# Interface swaps in a minibinder against holo-[acyl-carrier-protein] synthase

The binder covers one face of a β-sheet in holo-[acyl-carrier-protein] synthase. Valine, isoleucine and phenylalanine side chains form a nonpolar patch there, bordered by polar and charged residues from the strands, their loops and a nearby helix. The binder is a 75-residue protein with three helices.

Target sequence: MVGVGVDVVDPVRFEQVLARRPALEERVFTPAERELAVGAQRLSRLSTRFAAKEAAWKALGVGMGAVGLRDVEVVGGGDEAPSLSLHGRAAALASRSGVRRWHLSLTHTERTAIAFVVAEGAPGASSPTADRPSGPHPVRLDDPLD

Starting binder sequence: SEERRKFRKYAAKIFKKMKKYLAKLVESDDAGERQKLLKKLTELMKRIFEAAEGDPELKEEVLRKMNKLVKEYLS

Computed backbone of the complex, before any changes:
């Protein structure tokens, strides 16, 4: 096993951040993720997907500024179970760390979006080592509980 | 406060269960078993955050403790 990550997001606070920063949604979420986030479930879907992206970074042992959040895509989750698909630099990092498979579980309460992620590797795979410089300011919420 | 003390007592019981599932998760080689354990872990997280729903300081404390717990099982 390469790593495990957990994160939570406050949907009300997340909505406030999106309202203050109109371009943020497009910077964080893929068009497919945004298409699933419609109607009454929009905020819970965006919030759980954001939590999933942050949990994936924790599972790899890296900071959010290392790669873009759109490169960590949550696929499905409408009529089928959600899964992770990594792209670009995120995919390259996962491959170098020995990740072969991702496991994802999402849930929420009325006021908390929750994500739990496992990065699975082959037997004997190296754990990721993250020594990353601070890059451009990453998109993030303050404390996920807040 | 009395509510926070009751919460922490409840949370300690949930964290004990989470430790057991995390240990199994780390040792598991089976993809089906790992997914099942993840669902059990998220169910436990849901219960604890539901109990803390009205208290931002408790939610922050819970997340901090959860991150610490997960790190212990990765080393």

Nothing here has been assayed; all structures and effects on binding are a model's predictions. Each round applies its swaps to the working design, the best binder up to that point.

## Round 1: Ala31Ser, Val70Ile

The binder is altered by Ala31Ser and Val70Ile, and its predicted grip on the target is thereby tightened. In helix 2, Ala31 only rests against target Arg101, whereas serine also hydrogen-bonds to Arg101 and Glu120. In helix 3, the larger Ile70 keeps the contact with target Val4 and extends to Val6. Either swap could account for the gain, and both enter the working design.

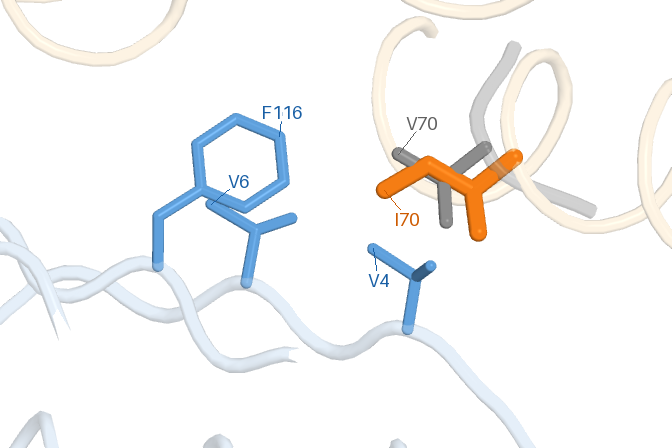
Val70Ile, with the old side chain in gray, the new one in orange, and target Val4, Val6 and Phe116 in blue. In every panel, a dashed line is a polar contact in that particular model; the text goes by what most predictions agree on, which may be fewer bonds.

## Round 2: Thr42Glu, Gly54Asp, Ile70Lys

It would seem that Thr42Glu, Gly54Asp and Ile70Lys leave predicted affinity lower. Glu42 gives up threonine's hydrogen bond to target Ser105 and its contact with Phe116, while Lys70 leaves target Val4 and Val6 for Gly3. The binder shifts, and its Ser31 parts from target Arg101. Asp54 gains a salt bridge to target Arg111, but charges beside the nonpolar patch may cost more than this repays. None is kept.

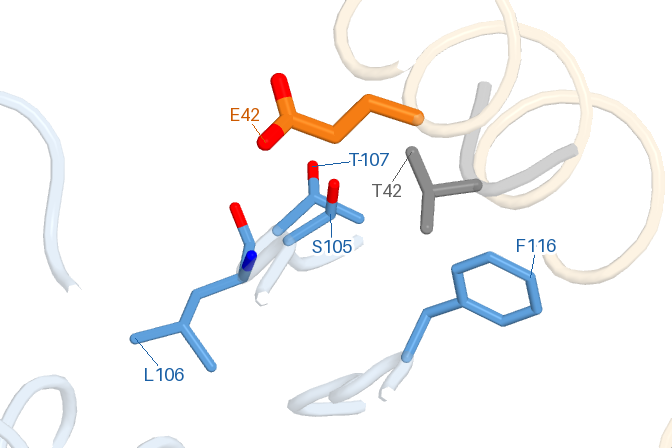
Thr42Glu beside target Ser105, Leu106, Thr107 and Phe116.

## Round 3: Thr42Ala

Introducing Thr42Ala greatly decreases the binder's computed affinity. Alanine lacks the hydroxyl that bonds to target Ser105 and offers less surface to Phe116. The variant has no reliable placement on the target, however, so the cause is uncertain. The swap is dropped.

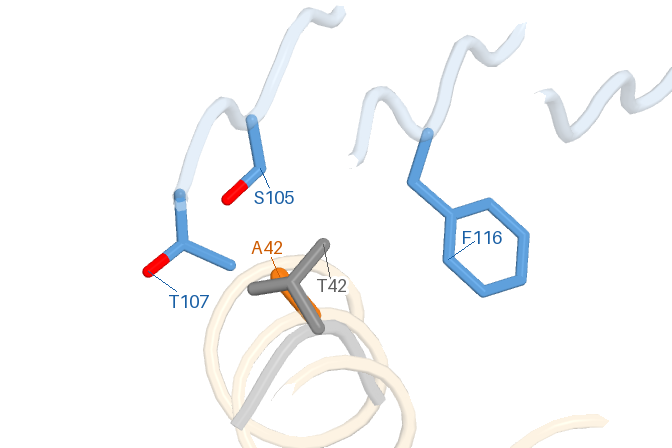
Thr42Ala laid onto the working design's pose, with target Ser105, Thr107 and Phe116.

## Round 4: Leu63Phe

Once Leu63Phe is in the sequence, affinity is expected to be lower. Leu63, in helix 3, lies against target Val6 and Val8. Phenylalanine is also nonpolar, and without a trustworthy model of the complex the contacts do not explain the decline. Leucine stays.

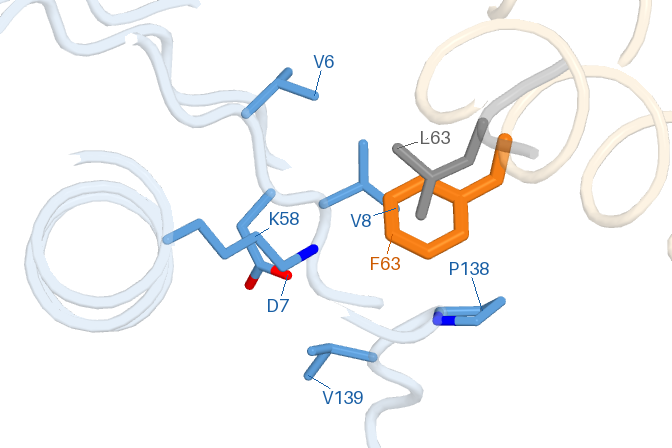
Leu63Phe near target Val6, Asp7, Val8 and Lys58.

## Round 5: Ser31Tyr, Met45Trp, Ile70Tyr

If Ser31Tyr, Met45Trp and Ile70Tyr are applied, predicted binding goes down sharply. Large rings replace the serine bonded to target Arg101 and Glu120, the methionine on target Val6, Ile114 and Phe116, and the isoleucine on target Val4 and Val6. Together they may overfill the interface, though no dependable pose emerges to show it. All are discarded.

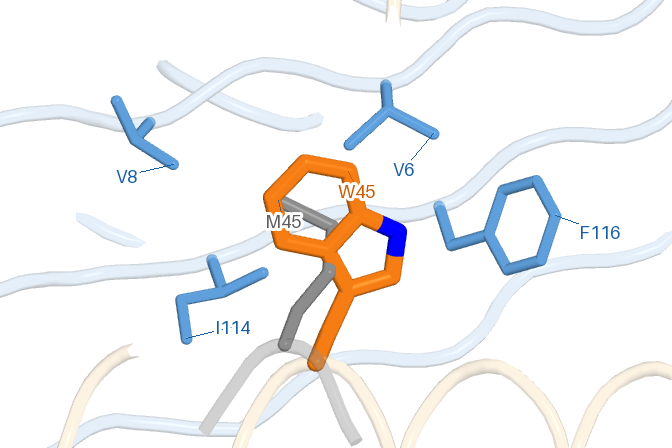
Met45Trp with target Val6, Val8, Ile114 and Phe116.

## Round 6: Asn67Tyr, Ile70Arg, Leu74Glu

Helix 3 is altered by Asn67Tyr, Ile70Arg and Leu74Glu, and the modelled grip is thereby loosened. Asn67 only grazes the target, but Ile70 and Leu74 cover its strand at Gly3, Val4 and Val6. Charged side chains probably suit that nonpolar stretch poorly, although the variant's position is unresolved. The working design stands.

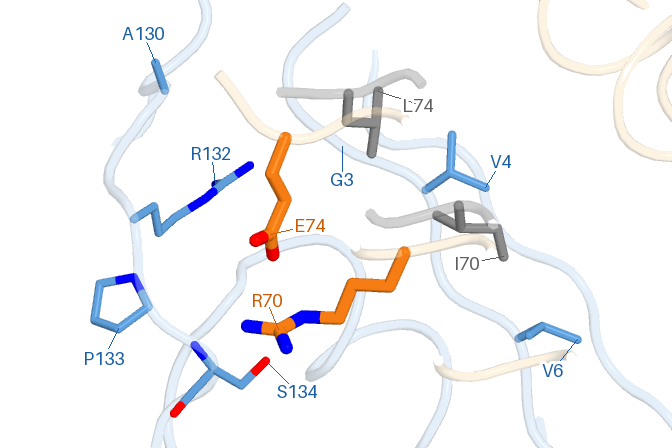
Ile70Arg and Leu74Glu laid onto the working design's pose, near target Gly3, Val4 and Val6.

## Round 7: Gln35Asn, Leu41Val, Leu63Ile

It would seem that Gln35Asn, Leu41Val and Leu63Ile leave computed affinity far lower. Gln35 hydrogen-bonds to target His103 and the Leu104 backbone, Leu41 meets target Phe116, and Leu63 covers target Val6 and Val8. These conservative swaps shorten or rebranch the side chains, which may put partners out of reach, but the new contacts cannot be assigned. None is retained.

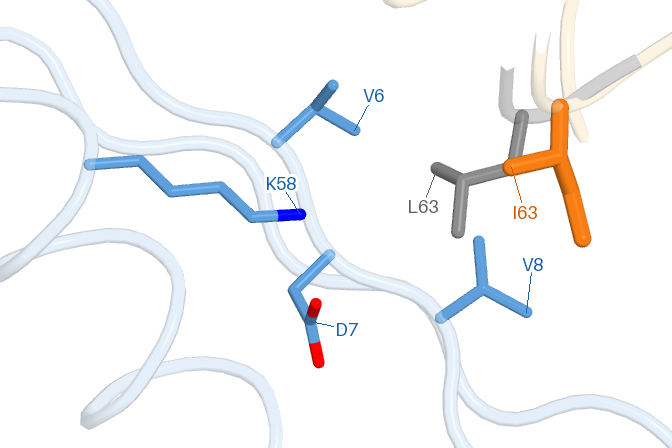
Leu63Ile near target Val6, Asp7, Val8 and Lys58.

## Round 8: Thr42His

Introducing Thr42His steeply decreases predicted affinity. Threonine sits where helix 2 crosses target Ser105 and Phe116, and an imidazole ring may be too large there. The model finds no convincing pose, but that reading agrees with the decline when glutamate is among the swaps in round 2. Histidine is rejected.

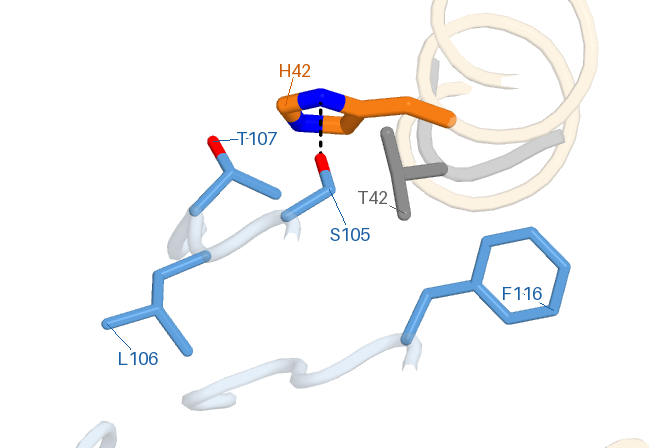
Thr42His beside target Ser105, Leu106, Thr107 and Phe116.

## Round 9: Leu25His, Met45Ile, Glu53Gly

Once Leu25His, Met45Ile and Glu53Gly are in the sequence, expected affinity is much lower. Histidine brings polarity to the helix 1 contact with target Val118, and isoleucine has less reach than methionine toward target Ile114 and Phe116. Glycine removes the loop side chain that bonds to target Thr109 and the backbone of Glu110 and Arg111. Any of these could matter, and the bound geometry is uncertain. All are dropped.

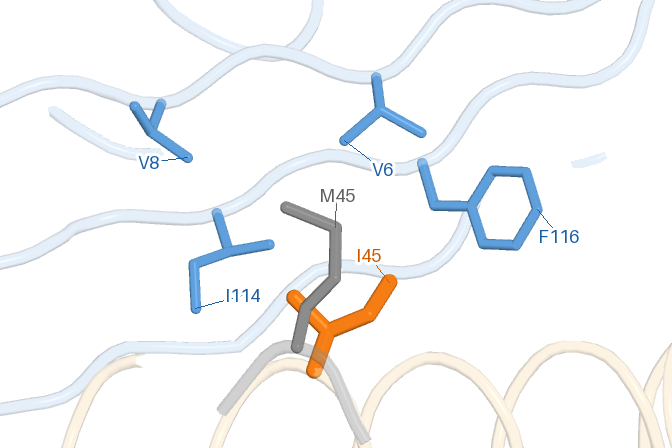
Met45Ile with target Val6, Val8, Ile114 and Phe116.

## Round 10: Leu41Phe, Phe49Pro, Asn67Ser

If Leu41Phe, Phe49Pro and Asn67Ser are applied, modelled binding goes down heavily. Proline removes a ring seated on target Val8, Thr112 and Ile114 and probably distorts helix 2. With no reliable complex, its effect cannot be separated from enlarging Leu41 beside target Phe116 or trimming the marginal Asn67. The working design is unchanged.

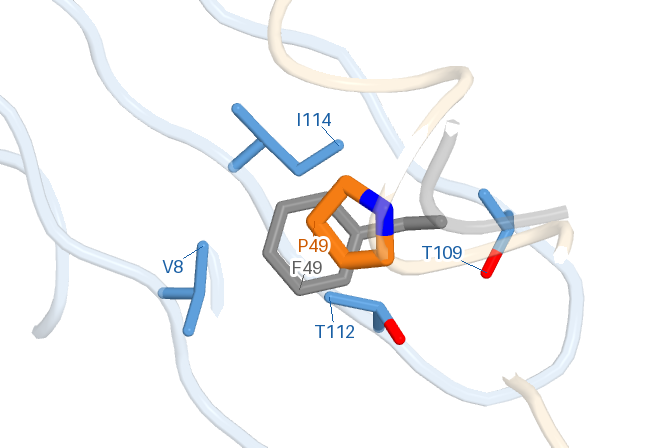
Phe49Pro laid onto the working design's pose, with target Val8, Thr109, Thr112 and Ile114.

## Round 11: Arg34Ile, Lys39Ser, Glu72Val

The binder is altered by Arg34Ile, Lys39Ser and Glu72Val, and its predicted grip is thereby tightened. Ile34 forfeits arginine's salt bridge to target Glu120 but nestles against His103, Val118 and Glu120. Binder position 39 still only brushes target Ser105, and position 72 has no lasting contact. The broader packing of Ile34 is thus the likeliest cause, though it is not tested alone. All three are carried forward.

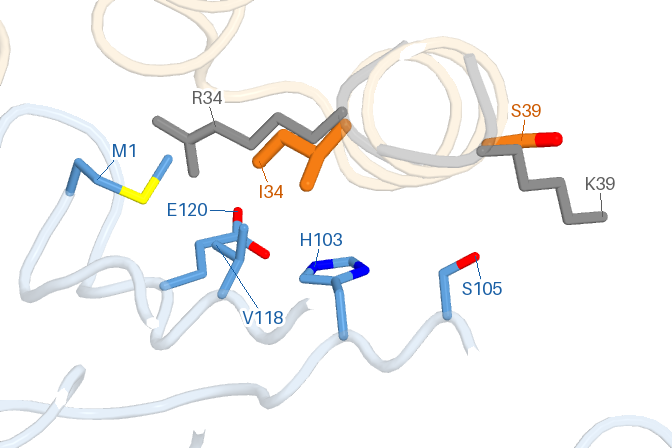
Arg34Ile and Lys39Ser with target His103, Ser105, Val118 and Glu120.

## Round 12: Thr42Ala

It would seem that Thr42Ala, applied to this working design, leaves predicted affinity higher. Alanine loses the hydrogen bond to target Ser105 and only lightly meets Ser105, Thr107 and Phe116, while binder Lys46 parts from target Thr107. These losses do not explain a gain. The same swap fares very poorly in round 3, so its effect appears to depend on the round 11 swaps. Ala42 is kept.

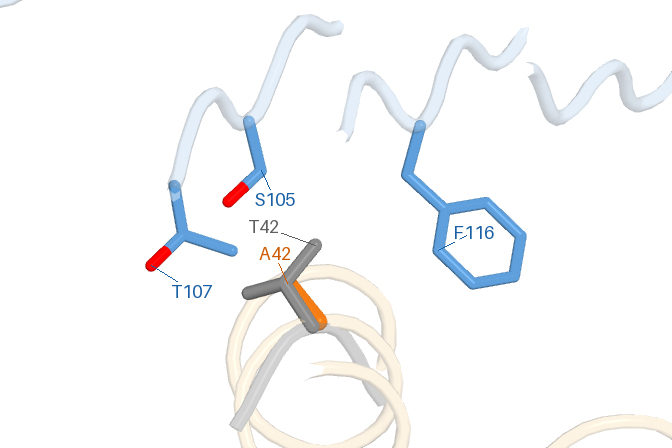
Thr42Ala beside target Ser105, Thr107 and Phe116.

## Round 13: Phe49Met

Introducing Phe49Met increases computed affinity. Methionine covers target Val8, Thr112 and Ile114, as the ring does. Elsewhere, binder Leu38 reaches target Val117 and binder Lys46 regains target Thr107, suggesting that the flexible side chain lets helix 2 settle more closely. Met49 joins the working design.

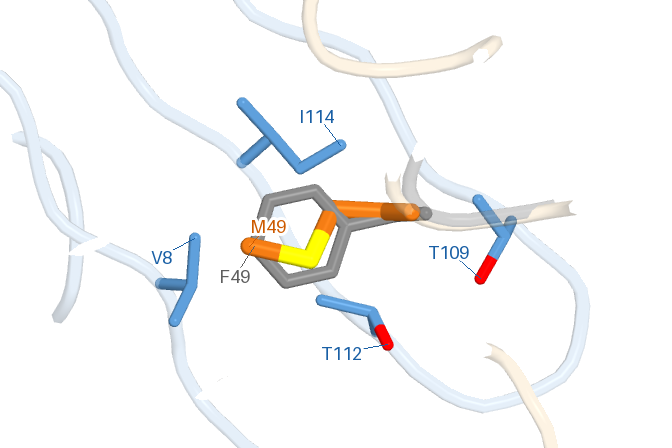
Phe49Met with target Val8, Thr109, Thr112 and Ile114.

## Round 14: Met45Phe, Pro56Gln, Leu74Gln

Once Met45Phe, Pro56Gln and Leu74Gln are in the sequence, affinity is expected to be higher. Met45 by now touches target Ile114 and Phe116; phenylalanine adds Val6 and Val8, while binder Met49 withdraws from target Val8 and Thr112. Gln74 trades packing on target Met1 and Val4 for a hydrogen bond to the Val4 backbone, and Gln56 skims target Asp10. Binder Lys46 also bonds to the backbone of target His108. Fuller coverage of the patch and the backbone bonds may both contribute, and all three swaps are kept.

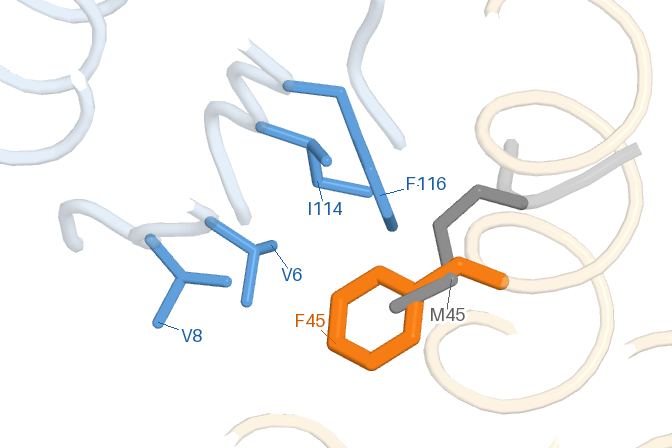
Met45Phe with target Val6, Val8, Ile114 and Phe116.

## Round 15: Leu41Val

If Leu41Val is applied, predicted binding goes down. Valine still touches target Phe116, but the binder shifts. Despite some new contacts, its Leu38 loses target Val117, its Phe45 loses target Val6, and its Glu53 loses the bond to the target's Glu110 backbone. Leucine's length may help keep helix 2 in register, and it stays.

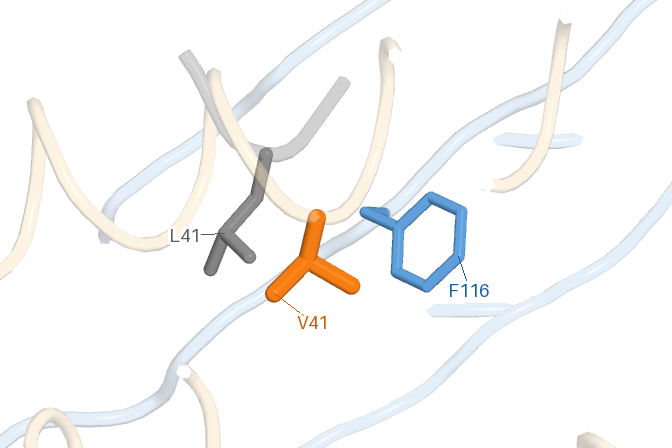
Leu41Val beside target Phe116.

## Round 16: Glu27Ala, Leu63Tyr

The binder is altered by Glu27Ala and Leu63Tyr, and its modelled grip stays about as it was. Position 27 has no lasting target contact. Tyr63 still covers target Val6 and Val8 and adds hydrogen bonds to Asp7 and Lys58. Losses elsewhere may offset these, as binder Leu41, Phe45 and Glu53 give up contacts with target Phe116, Val6 and Glu110, respectively. Neither swap is adopted.

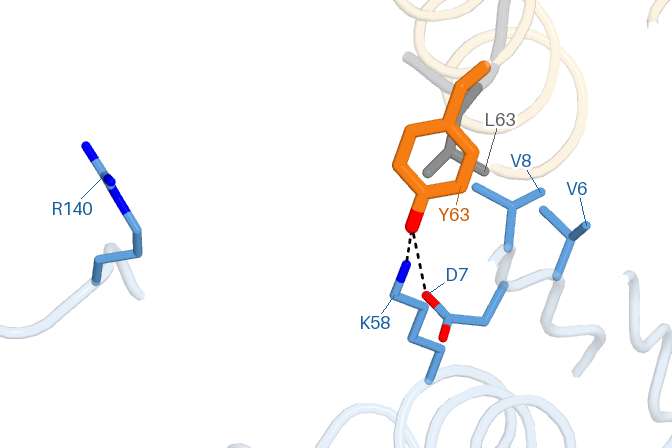
Leu63Tyr near target Val6, Asp7, Val8 and Lys58.

## Round 17: Gln35Ala, Leu63Tyr, Asn67Glu

It would seem that Gln35Ala, Leu63Tyr and Asn67Glu leave predicted affinity roughly where it was. Tyr63 again bonds to target Asp7 and Lys58, and Glu67 forms a salt bridge with that lysine. Ala35, however, loses the hydrogen bonds to target His103 and Leu104, and binder Phe45 again leaves target Val6. Gains and losses plausibly cancel, and the working design stands.

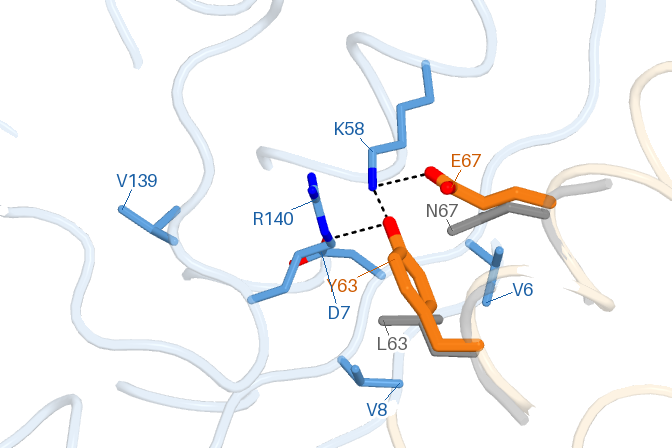
Leu63Tyr and Asn67Glu near target Val6, Asp7, Val8 and Lys58.

## The final design

The best design is that of round 14, which also carries the swaps of rounds 1, 11, 12 and 13. It is predicted to bind far better than the starting binder, and its interface is modelled with confidence.

Final binder sequence: SEERRKFRKYAAKIFKKMKKYLAKLVESDDSGEIQKLLSKLAELFKRIMEAAEGDQELKEEVLRKMNKLIKVYQS

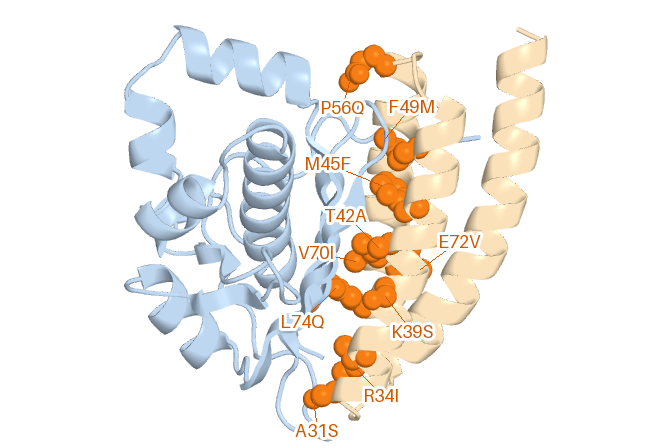
The final complex, with the target in pale blue, the binder in pale orange, and side chains that differ from the start as orange spheres.

## What the target wants from a binder

The predictions favor nonpolar coverage of target Val4, Val6, Val8, Ile114, Phe116 and Val118. Binder Ile34, Leu38, Leu41, Phe45 and Met49 supply it from helix 2, supported by Leu25, Leu63, Met66 and Ile70. Shape matters: single swaps favor leucine over valine at 41, methionine over phenylalanine at 49, and leucine over phenylalanine at 63. Position 42 appears to need a small residue, with the choice of threonine or alanine depending on the rest of the sequence.

At the rim, the models favor hydrogen-bonding side chains: binder Ser31 to target Arg101 and Glu120, Gln35 to target His103 and Leu104, Glu53 to the target loop from Thr109 to Arg111, and Gln74 to the target's Val4 backbone.

They disfavor larger residues at 42 and, on the weaker evidence of combined swaps, charge at 70, proline within helix 2, and several large rings added at once. New salt bridges and hydrogen bonds bring no predicted gain in the rounds where the binder also loses both established packing and polar contacts at the rim.